Designing a minibinder for a Naegleria EF-hand protein

The target is an EF-hand domain-containing protein from Naegleria, possibly a single domain of it.

Target sequence: MKNRSFAPEQVQQFIGAFSQFDTEGDGSIDVRQVGHLMFLIGLTPSEEEVTNIMNEIEQANGDLIQRKRIEEAQMNEEEMEEPTIRMGFIDFLNKLEDFKNIHPEQFVAIESNMSDELQ

Starting binder: SAEEEVDEAIEKIDAILDSAEDPDEADKLEDLHYDALDELFDALDALDDLDDEDDEDIIEAKLDIKSIANRVIMRVGKAAEKIARR

In silico complex, binder last:
Amino acid sequence: MKNRSFAPEQVQQFIGAFSQFDTEGDGSIDVRQVGHLMFLIGLTPSEEEVTNIMNEIEQANGDLIQRKRIEEAQMNEEEMEEPTIRMGFIDFLNKLEDFKNIHPEQFVAIESNMSDELQ
Amino acid sequence: SAEEEVDEAIEKIDAILDSAEDPDEADKLEDLHYDALDELFDALDALDDLDDEDDEDIIEAKLDIKSIANRVIMRVGKAAEKIARR
């Protein structure tokens, strides 16, 4: 059934929007763009909701990024770079499912806008 | 888990392919589909070859699987969008 999943047409819509922020072409975006991406899709998350999504992604990736920093610092201190937290498309879809569970009404509006009722 | 990520990627790819109605579109996407499956299963095989005591190699393999899954879904979806009507 479809209670927690998106229709194929919606997934393609999200891919199109996500690709506009995927400047590296690697299937990921800077997590700080997630709020702008959600607005592009037609959603209206609060600042708190956007911040919570960003924090969740940062915590999920924190251990992996910290490990890479330690490796680089041990051998190349002068080349240490501040890591950018990236959000993959699958992670984005999972956060959209979470958001849909909280605000299902916003996704009804998106379905209405998909077909563009202008003639 | 890595297997869950691959299953999710395959499910999303299947959904995109199911929405393709043009036979020419389906043929072009089929090649991407097989390439995607090959890449994902190769990554899982590489992970399965690793011992739990090789934490750095396991982390890197899991990052590779996530990266591959994300790239594959985006590539298939973008190809479907370019081929399909606007």

Every structure and outcome here comes from computation, and no affinity has been measured.

Trial 1 makes N70I and M74R in the binder's third helix. N70 lies against target G27 and G88 and hydrogen-bonds to the backbone of F89 and I90, while M74 meets target I15, F18, S19 and F89. How does this compare with the start, our initial working design?

Prediction: Binding is greatly impaired, and the binder cannot be placed reliably. Isoleucine's side chain cannot hydrogen-bond, and arginine brings charge to a greasy patch, so either could be responsible.

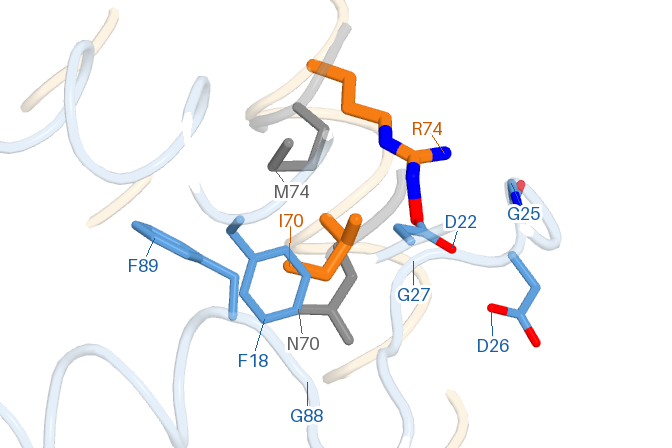
M74R and N70I near target F18, G27, G88 and F89, with old side chains gray, new ones orange and target residues blue. Dashes in these pictures mark polar contacts in a single prediction; some don't hold up in repeat predictions, and the text doesn't count them.

Trial 2 pairs N70V, at the same backbone-binding asparagine, with A80N, where alanine grazes target Q12. What follows?

Prediction: The pair ranks worse, and its placement is uncertain. Losing the asparagine's hydrogen bonds is a plausible cause, though A80N may contribute.

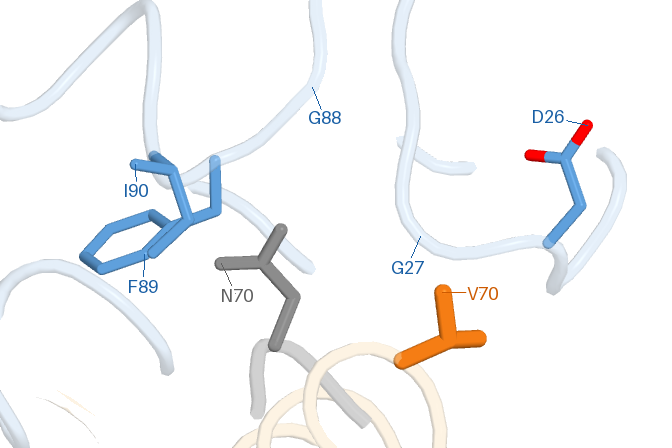
N70V beside target G27, G88, F89 and I90.

Trial 3 combines I59G and M74I in the third helix. I59 rests against target L64 and R67, and M74 covers the patch around target F18. How do these smaller or more compact residues fare?

Prediction: Computed affinity is higher, and this becomes the working design. I74 keeps target I15, F18 and F89 but leaves S19, while G59 only skims L64. Binder E5, I16 and E60 gain contacts with target I90, Q12 and K68 respectively, and binder S19 loses its hydrogen bond to Q12. Isoleucine may fit the hydrophobic patch more snugly, but neither mutation is tested alone.

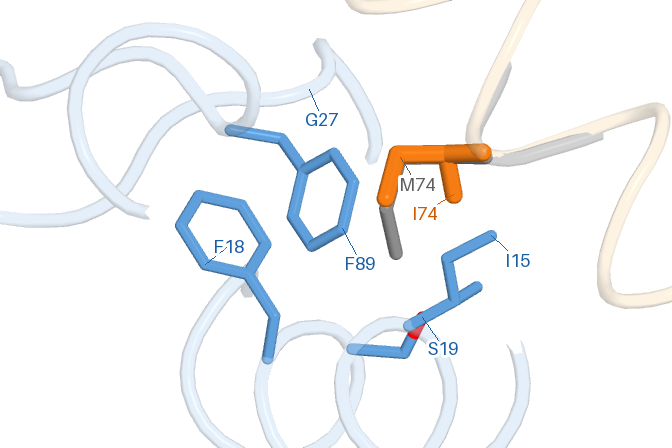
M74I among target I15, F18, S19 and F89.

Trial 4 introduces E60R, N70M and I73T. Binder E60 touches target K68, N70 holds the target backbone, and I73 leans on target F89. Where does the variant rank?

Prediction: It ranks far worse, with no trustworthy binding arrangement. Arginine could repel K68, methionine lacks asparagine's amide, and threonine offers F89 less hydrophobic surface.

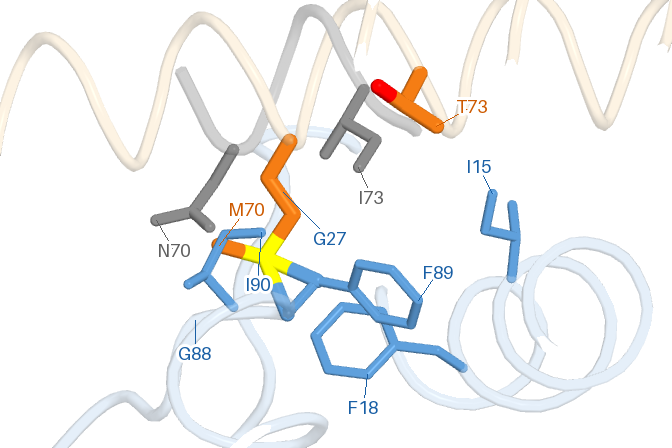
N70M and I73T near target G27, G88, F89 and I90.

Trial 5 makes I16R, A69I and E81K. In the first helix, I16 contacts target Q12; in the third, A69 brushes target I90 and E81 brushes Q12. What do longer or bulkier side chains do here?

Prediction: The calculation strongly disfavors them and finds no dependable pose. Crowding or added positive charge may be involved, but the three effects cannot be separated.

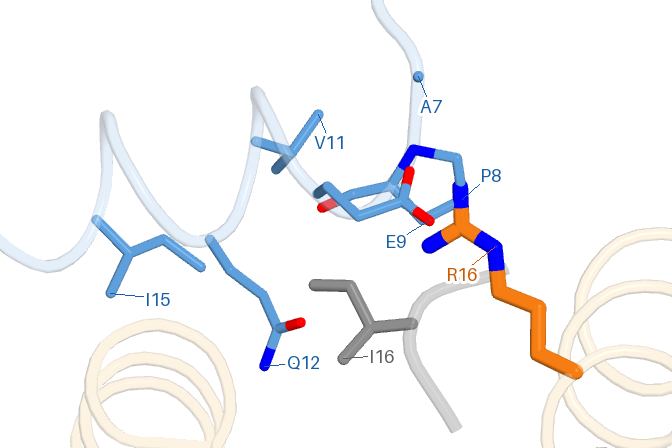
I16R, laid onto the earlier design's pose, near target P8, V11, Q12 and I15.

Trial 6 tries E5L, E8K and K78E. Binder E5 and E8 both touch target I90, with E5 near the like-charged D91 and E8 near E97. E8 also hydrogen-bonds to target N94, and K78 lightly meets target I15 and S19. What comes of rearranging these charges?

Prediction: Expected affinity is much lower, and the docking is unreliable. Removing acids from beside target acids looks sensible, so the earlier contacts do not explain the result.

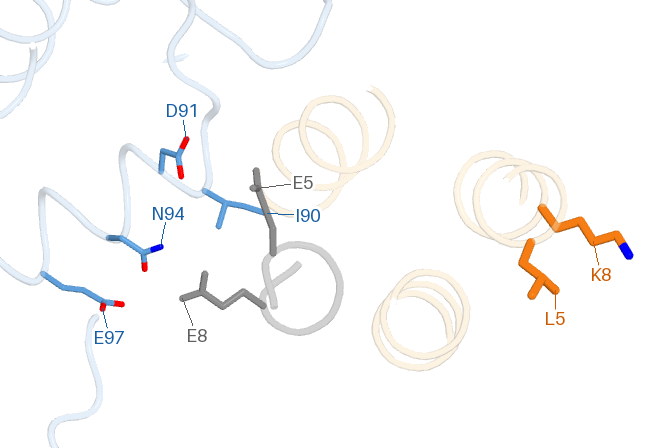
E8K and E5L, laid onto the earlier design's pose, near target I90, D91, N94 and E97.

Trial 7 combines E8A with G59L. Binder E8 reaches target I90 and N94, and G59 is just within reach of target L64. How does the exchange go?

Prediction: The variant is predicted to impair binding. Neither new residue keeps a consistent hold on the target, and binder E5 leaves I90. Alanine is probably too short to replace the contacts made at position 8.

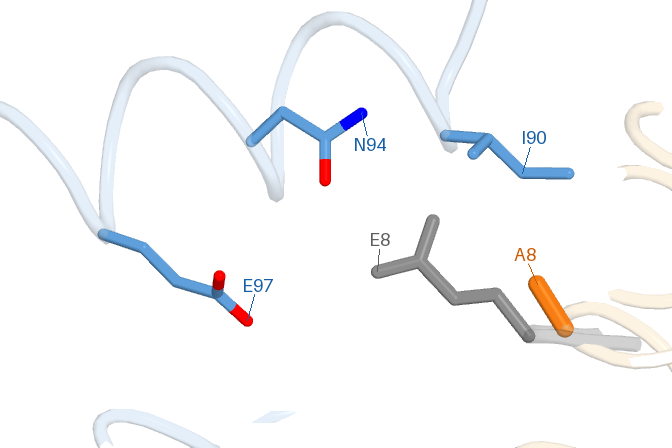
E8A near target I90, N94 and E97.

Trial 8 makes N70A, I74F and E81L. Binder N70 bonds to the target backbone, I74 sits against target I15, F18 and F89, and E81 grazes target Q12. What does this more hydrophobic third helix do?

Prediction: It ranks far worse, without a credible pose. The hydrogen-bonding side chain at 70 is gone again, and phenylalanine may be too bulky at 74.

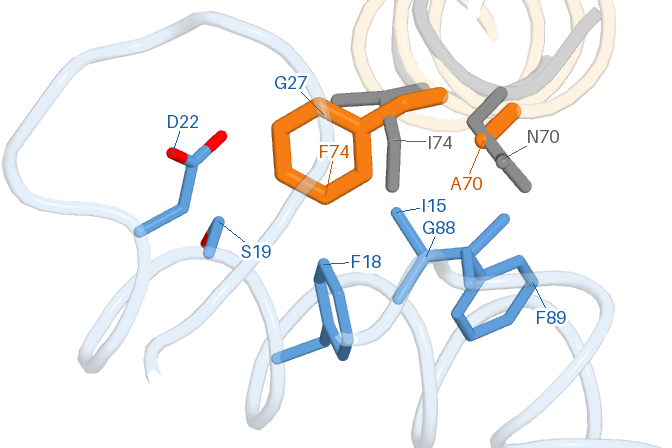
I74F and N70A near target I15, F18, G27, G88 and F89.

Trial 9 brings S67G, R71K and G77D. Binder R71 lies against target D26, which S67 brushes, and G77 sits at the edge of target Q12 and I15. How does binding respond?

Prediction: Modelled affinity is far lower, and the binder's position is unresolved. Glycine could loosen the helix, lysine may cover D26 less well, and aspartate puts charge near hydrophobic I15.

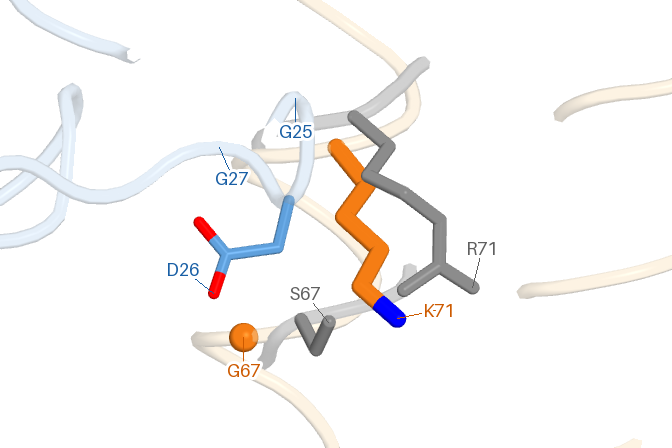
R71K and S67G beside target G25, D26 and G27.

Trial 10 pairs E8A with E11Y in the first helix. E8 contacts target I90 and N94, whereas E11 has no lasting partner. What is the effect?

Prediction: The calculation disfavors the pair, and the binder shifts. Neither new residue engages the target. Instead, second-helix Y34 meets target P8, and F41 and L44 meet I90, while binder E5 and K12 lose I90 and L93. Shortening residue 8 may weaken the first helix's hold.

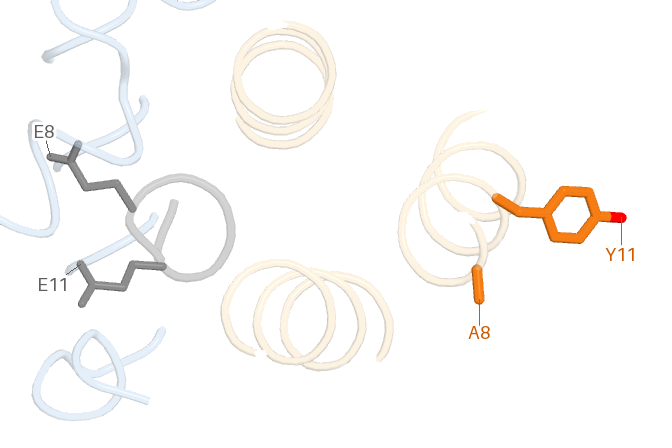
E8A and E11Y, with the old binder laid onto the new pose and no target residue close enough to draw.

Trial 11 makes L32M and G59L. L32, in the second helix, has no regular contact with the target, and G59 skims target L64. Where does this pair land?

Prediction: It ranks far worse. L59 does reach target L64 and R67, but binder E60 loses K68, and M32 stays out of the interface. These contacts hardly explain so large a drop; methionine might disturb the binder's own packing.

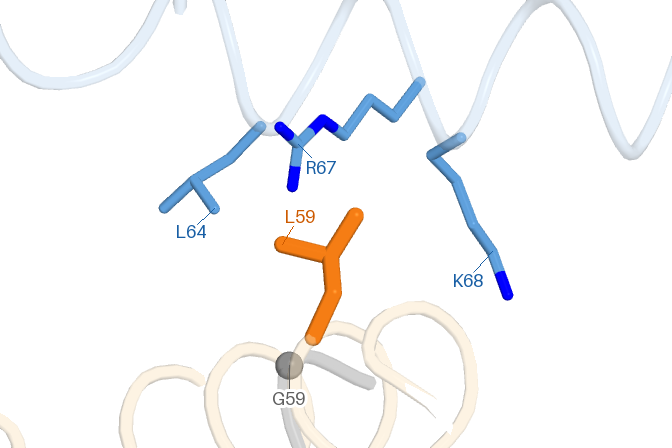
G59L near target L64, R67 and K68.

Trial 12 tries E5V and A9M. Binder E5 rests on target I90 near D91, and A9 grazes I90. How do two hydrophobic replacements fare beside that isoleucine?

Prediction: Binding is predicted to be greatly impaired, and the pose moves. Neither replacement holds the target, and binder E8, K12 and I16 lose their partners. Binder Y34, L37 and D38 now meet target P8, V11 and R4 respectively. The altered first helix may no longer fit its original site.

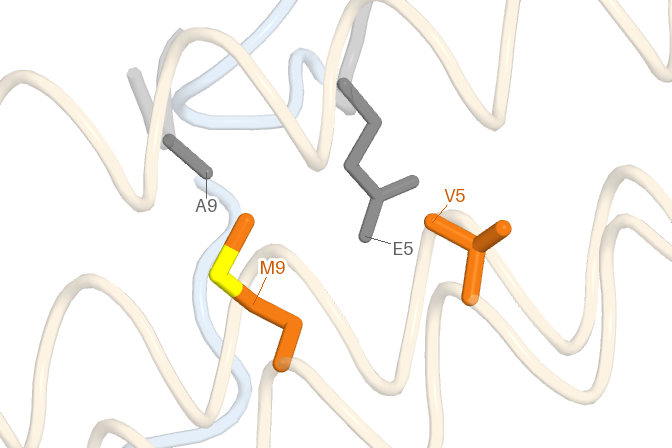
E5V and A9M, with the old binder laid onto the new pose and no target residue near enough to show.

Trial 13 combines E60Y and N70D. Binder E60 touches target K68, and N70 hydrogen-bonds to the backbone of target F89 and I90. What happens with an aromatic at one site and an acid at the other?

Prediction: Computed affinity is lower. D70 preserves the backbone bonds and the contacts with target G27 and G88, but Y60 merely brushes L64. Binder K66 gains a salt bridge to target D91, and E5 leaves I90. Aspartate seems to mimic asparagine's shape, so the cost may lie in its charge or in losing the acid beside K68.

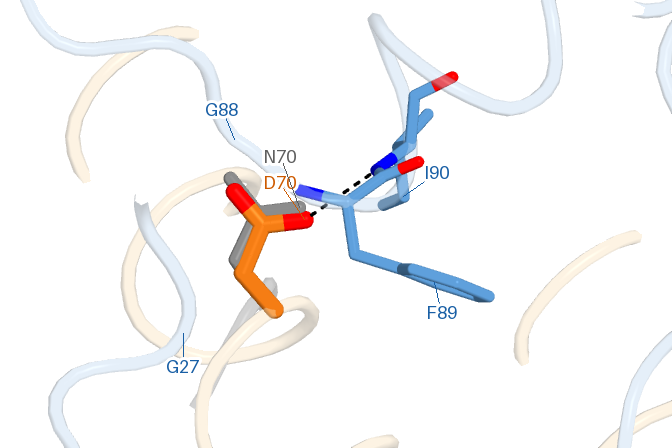
N70D against target G27, G88, F89 and I90.

Trial 14 makes S19T, E56D and A84L. Binder S19 touches target P8, E56 lies near the like-charged target E71, and A84 has no stable partner. How do they rank together?

Prediction: They rank better, and all three enter the working design. T19 stays on P8, D56 forms a salt bridge with target R67, and L84 lightly meets target Q12. The shorter acid may be better placed to pair with R67, although the credit could be shared.

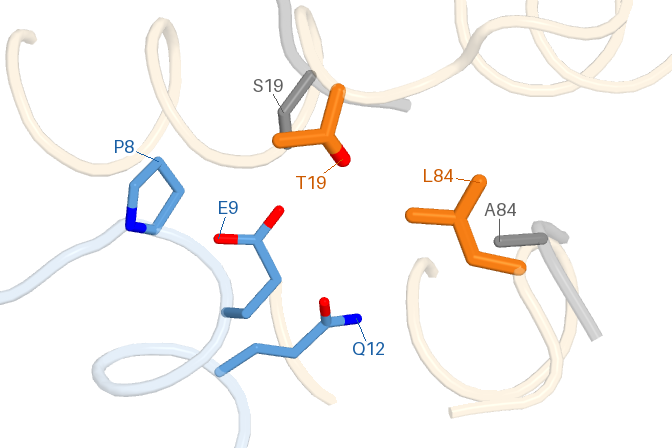
S19T and A84L near target P8, E9 and Q12.

Trial 15 pairs E8K with G59L. Binder E8 touches target I90 close to the acidic E97, and G59 skims target L64. What do these mutations do in this background?

Prediction: They are predicted to improve binding, and both are carried forward. K8 keeps I90, hydrogen-bonds to target N94 and forms a salt bridge with E97. L59 nestles against L64, while binder E60 loses its packing against K68. Turning repulsion into attraction is a likely benefit. Yet E8K was disfavored in trial 6, and G59L in trials 7 and 11, so the accompanying residues appear to matter.

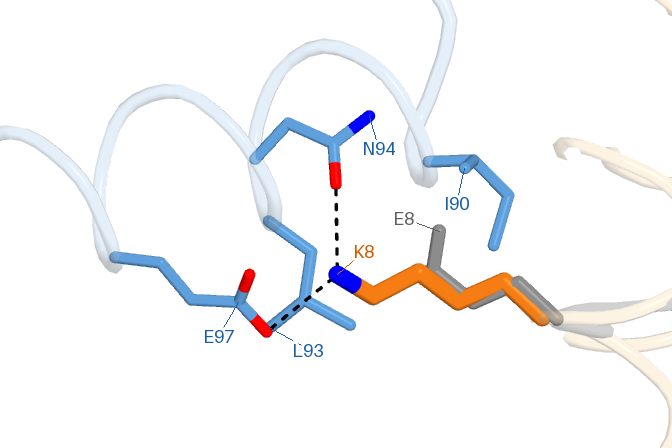
E8K beside target I90, L93, N94 and E97.

Trial 16 makes K8A and A15L. Binder K8 engages target I90, N94 and E97, and A15 sits against target P8. What follows from shrinking one and enlarging the other?

Prediction: Expected affinity is much lower. A8 only grazes I90, while L15 stays on P8. Binder E5 and K12 lose target I90 and V11, though K66 gains a hydrogen bond to target N61. Losing lysine's polar contacts probably hurts, and leucine may add to the cost.

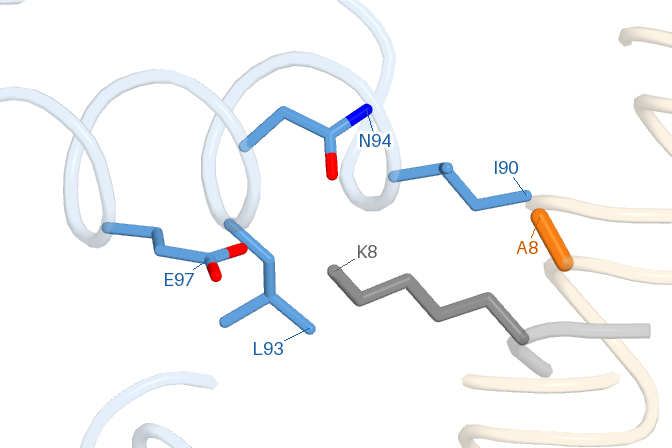
K8A near target I90, L93, N94 and E97.

Trial 17 combines A15L, E30K and I65V. Of the original residues, only A15 consistently touches the target, at P8. How does this set compare?

Prediction: It is strongly disfavored. L15 reaches target R4 as well as P8, and binder N70 adds contact with I90, but binder K12 and I16 lose V11 and P8. K30 and V65 stay outside the interface. Both A15L variants lose the contact between K12 and V11, suggesting that leucine nudges the first helix away.

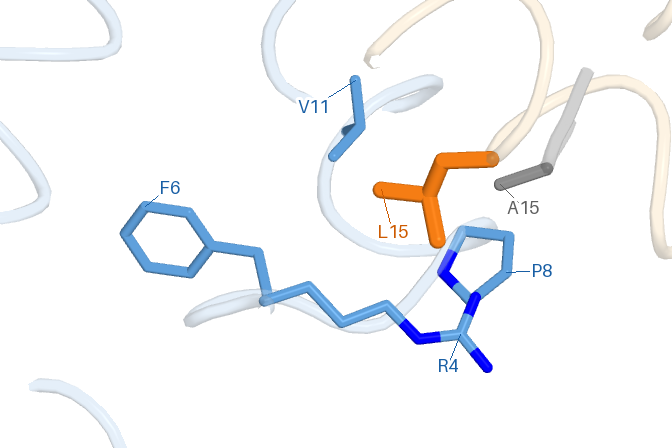
A15L near target R4, F6, P8 and V11.

Trial 18 tries E11Y and E81L. Binder E11 makes no persistent contact, and E81 brushes target Q12. What does replacing both acids do?

Prediction: The pair ranks far worse. L81 settles against Q12 and binder K66 pairs with target D91, but Y11 finds no partner. Binder K8 loses I90, and I16 loses P8 and V11. The new contacts apparently do not make up for those lost along the first helix.

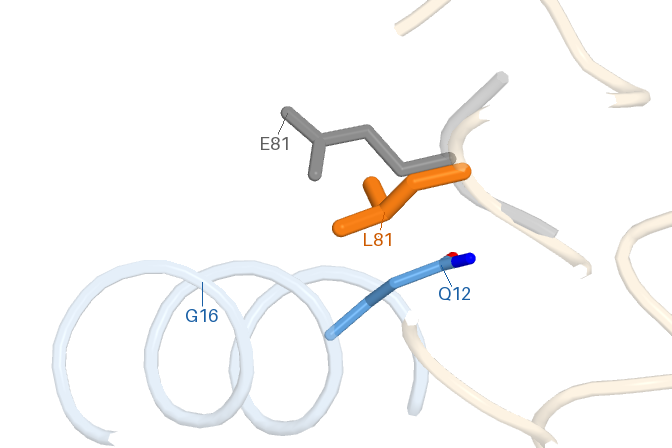
E81L near target Q12 and G16.

Trial 19 makes E11Y and F41Q, the latter in the second helix. Neither original residue regularly touches the target. How does the design respond?

Prediction: Modelled affinity is far lower. Neither replacement engages the target. Binder K66 and N70 gain contacts with target D91 and I90, but K8 loses N94 and E97, and E5 loses I90. The effect seems indirect, perhaps through altered packing between the binder's helices.

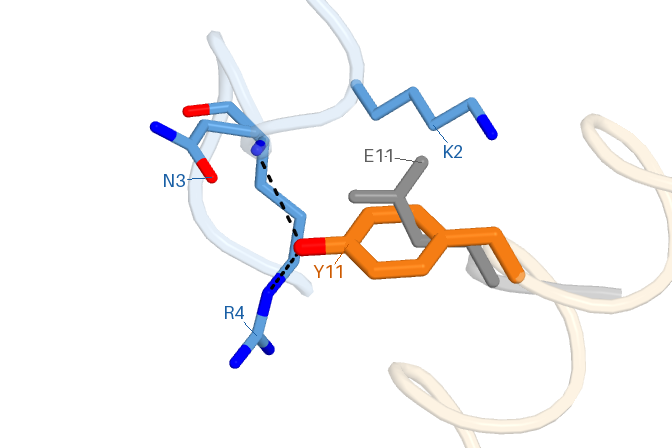
E11Y near target K2, N3 and R4.

The best design overall comes from trial 15. It carries E8K, S19T, E56D, I59L, M74I and A84L, ranks far better than the start, and has a confidently predicted interface.

Final binder: SAEEEVDKAIEKIDAILDTAEDPDEADKLEDLHYDALDELFDALDALDDLDDEDDDDILEAKLDIKSIANRVIIRVGKAAEKILRR

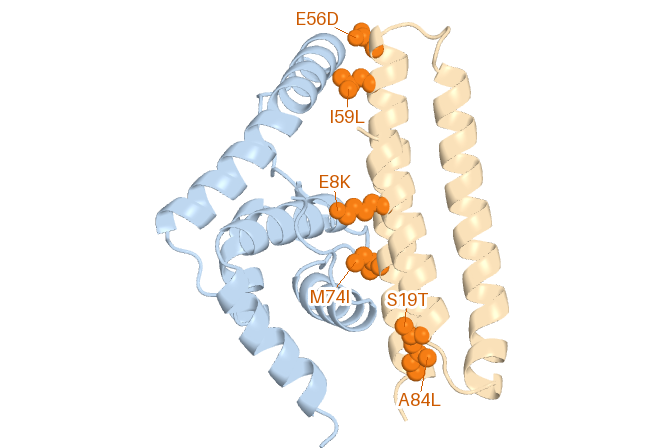
The final complex, with the target pale blue, the binder pale orange and side chains that differ from the start as orange spheres.

The predictions favor a binder that meets this target with its first and third helices, though the grouped mutations leave each position's share uncertain. On the third helix, they favor asparagine at 70 to hydrogen-bond with the backbone of target F89 and I90, flanked by isoleucines at 73 and 74 covering target I15, F18, F89 and I90. Binder R71 lies against target D26, leucines at 59 and 63 cover target L64, and acids at 56 and 60 pair with target R67 and K68.

On the first helix, the favored design has lysine at 8 reaching target I90, N94 and E97, with E5 also on I90 and K12 on V11 and L93. A small alanine at 15, isoleucine at 16 and threonine at 19 gather around target P8.

The calculations disfavor the variants with a hydrophobic residue at binder position 5 or 70, alanine at 8, tyrosine at 11, leucine at 15, or arginine or phenylalanine at 74. They also argue against gaining a contact at the edge of the interface at the expense of the first helix's hold, or assuming that residues away from the target are free to change.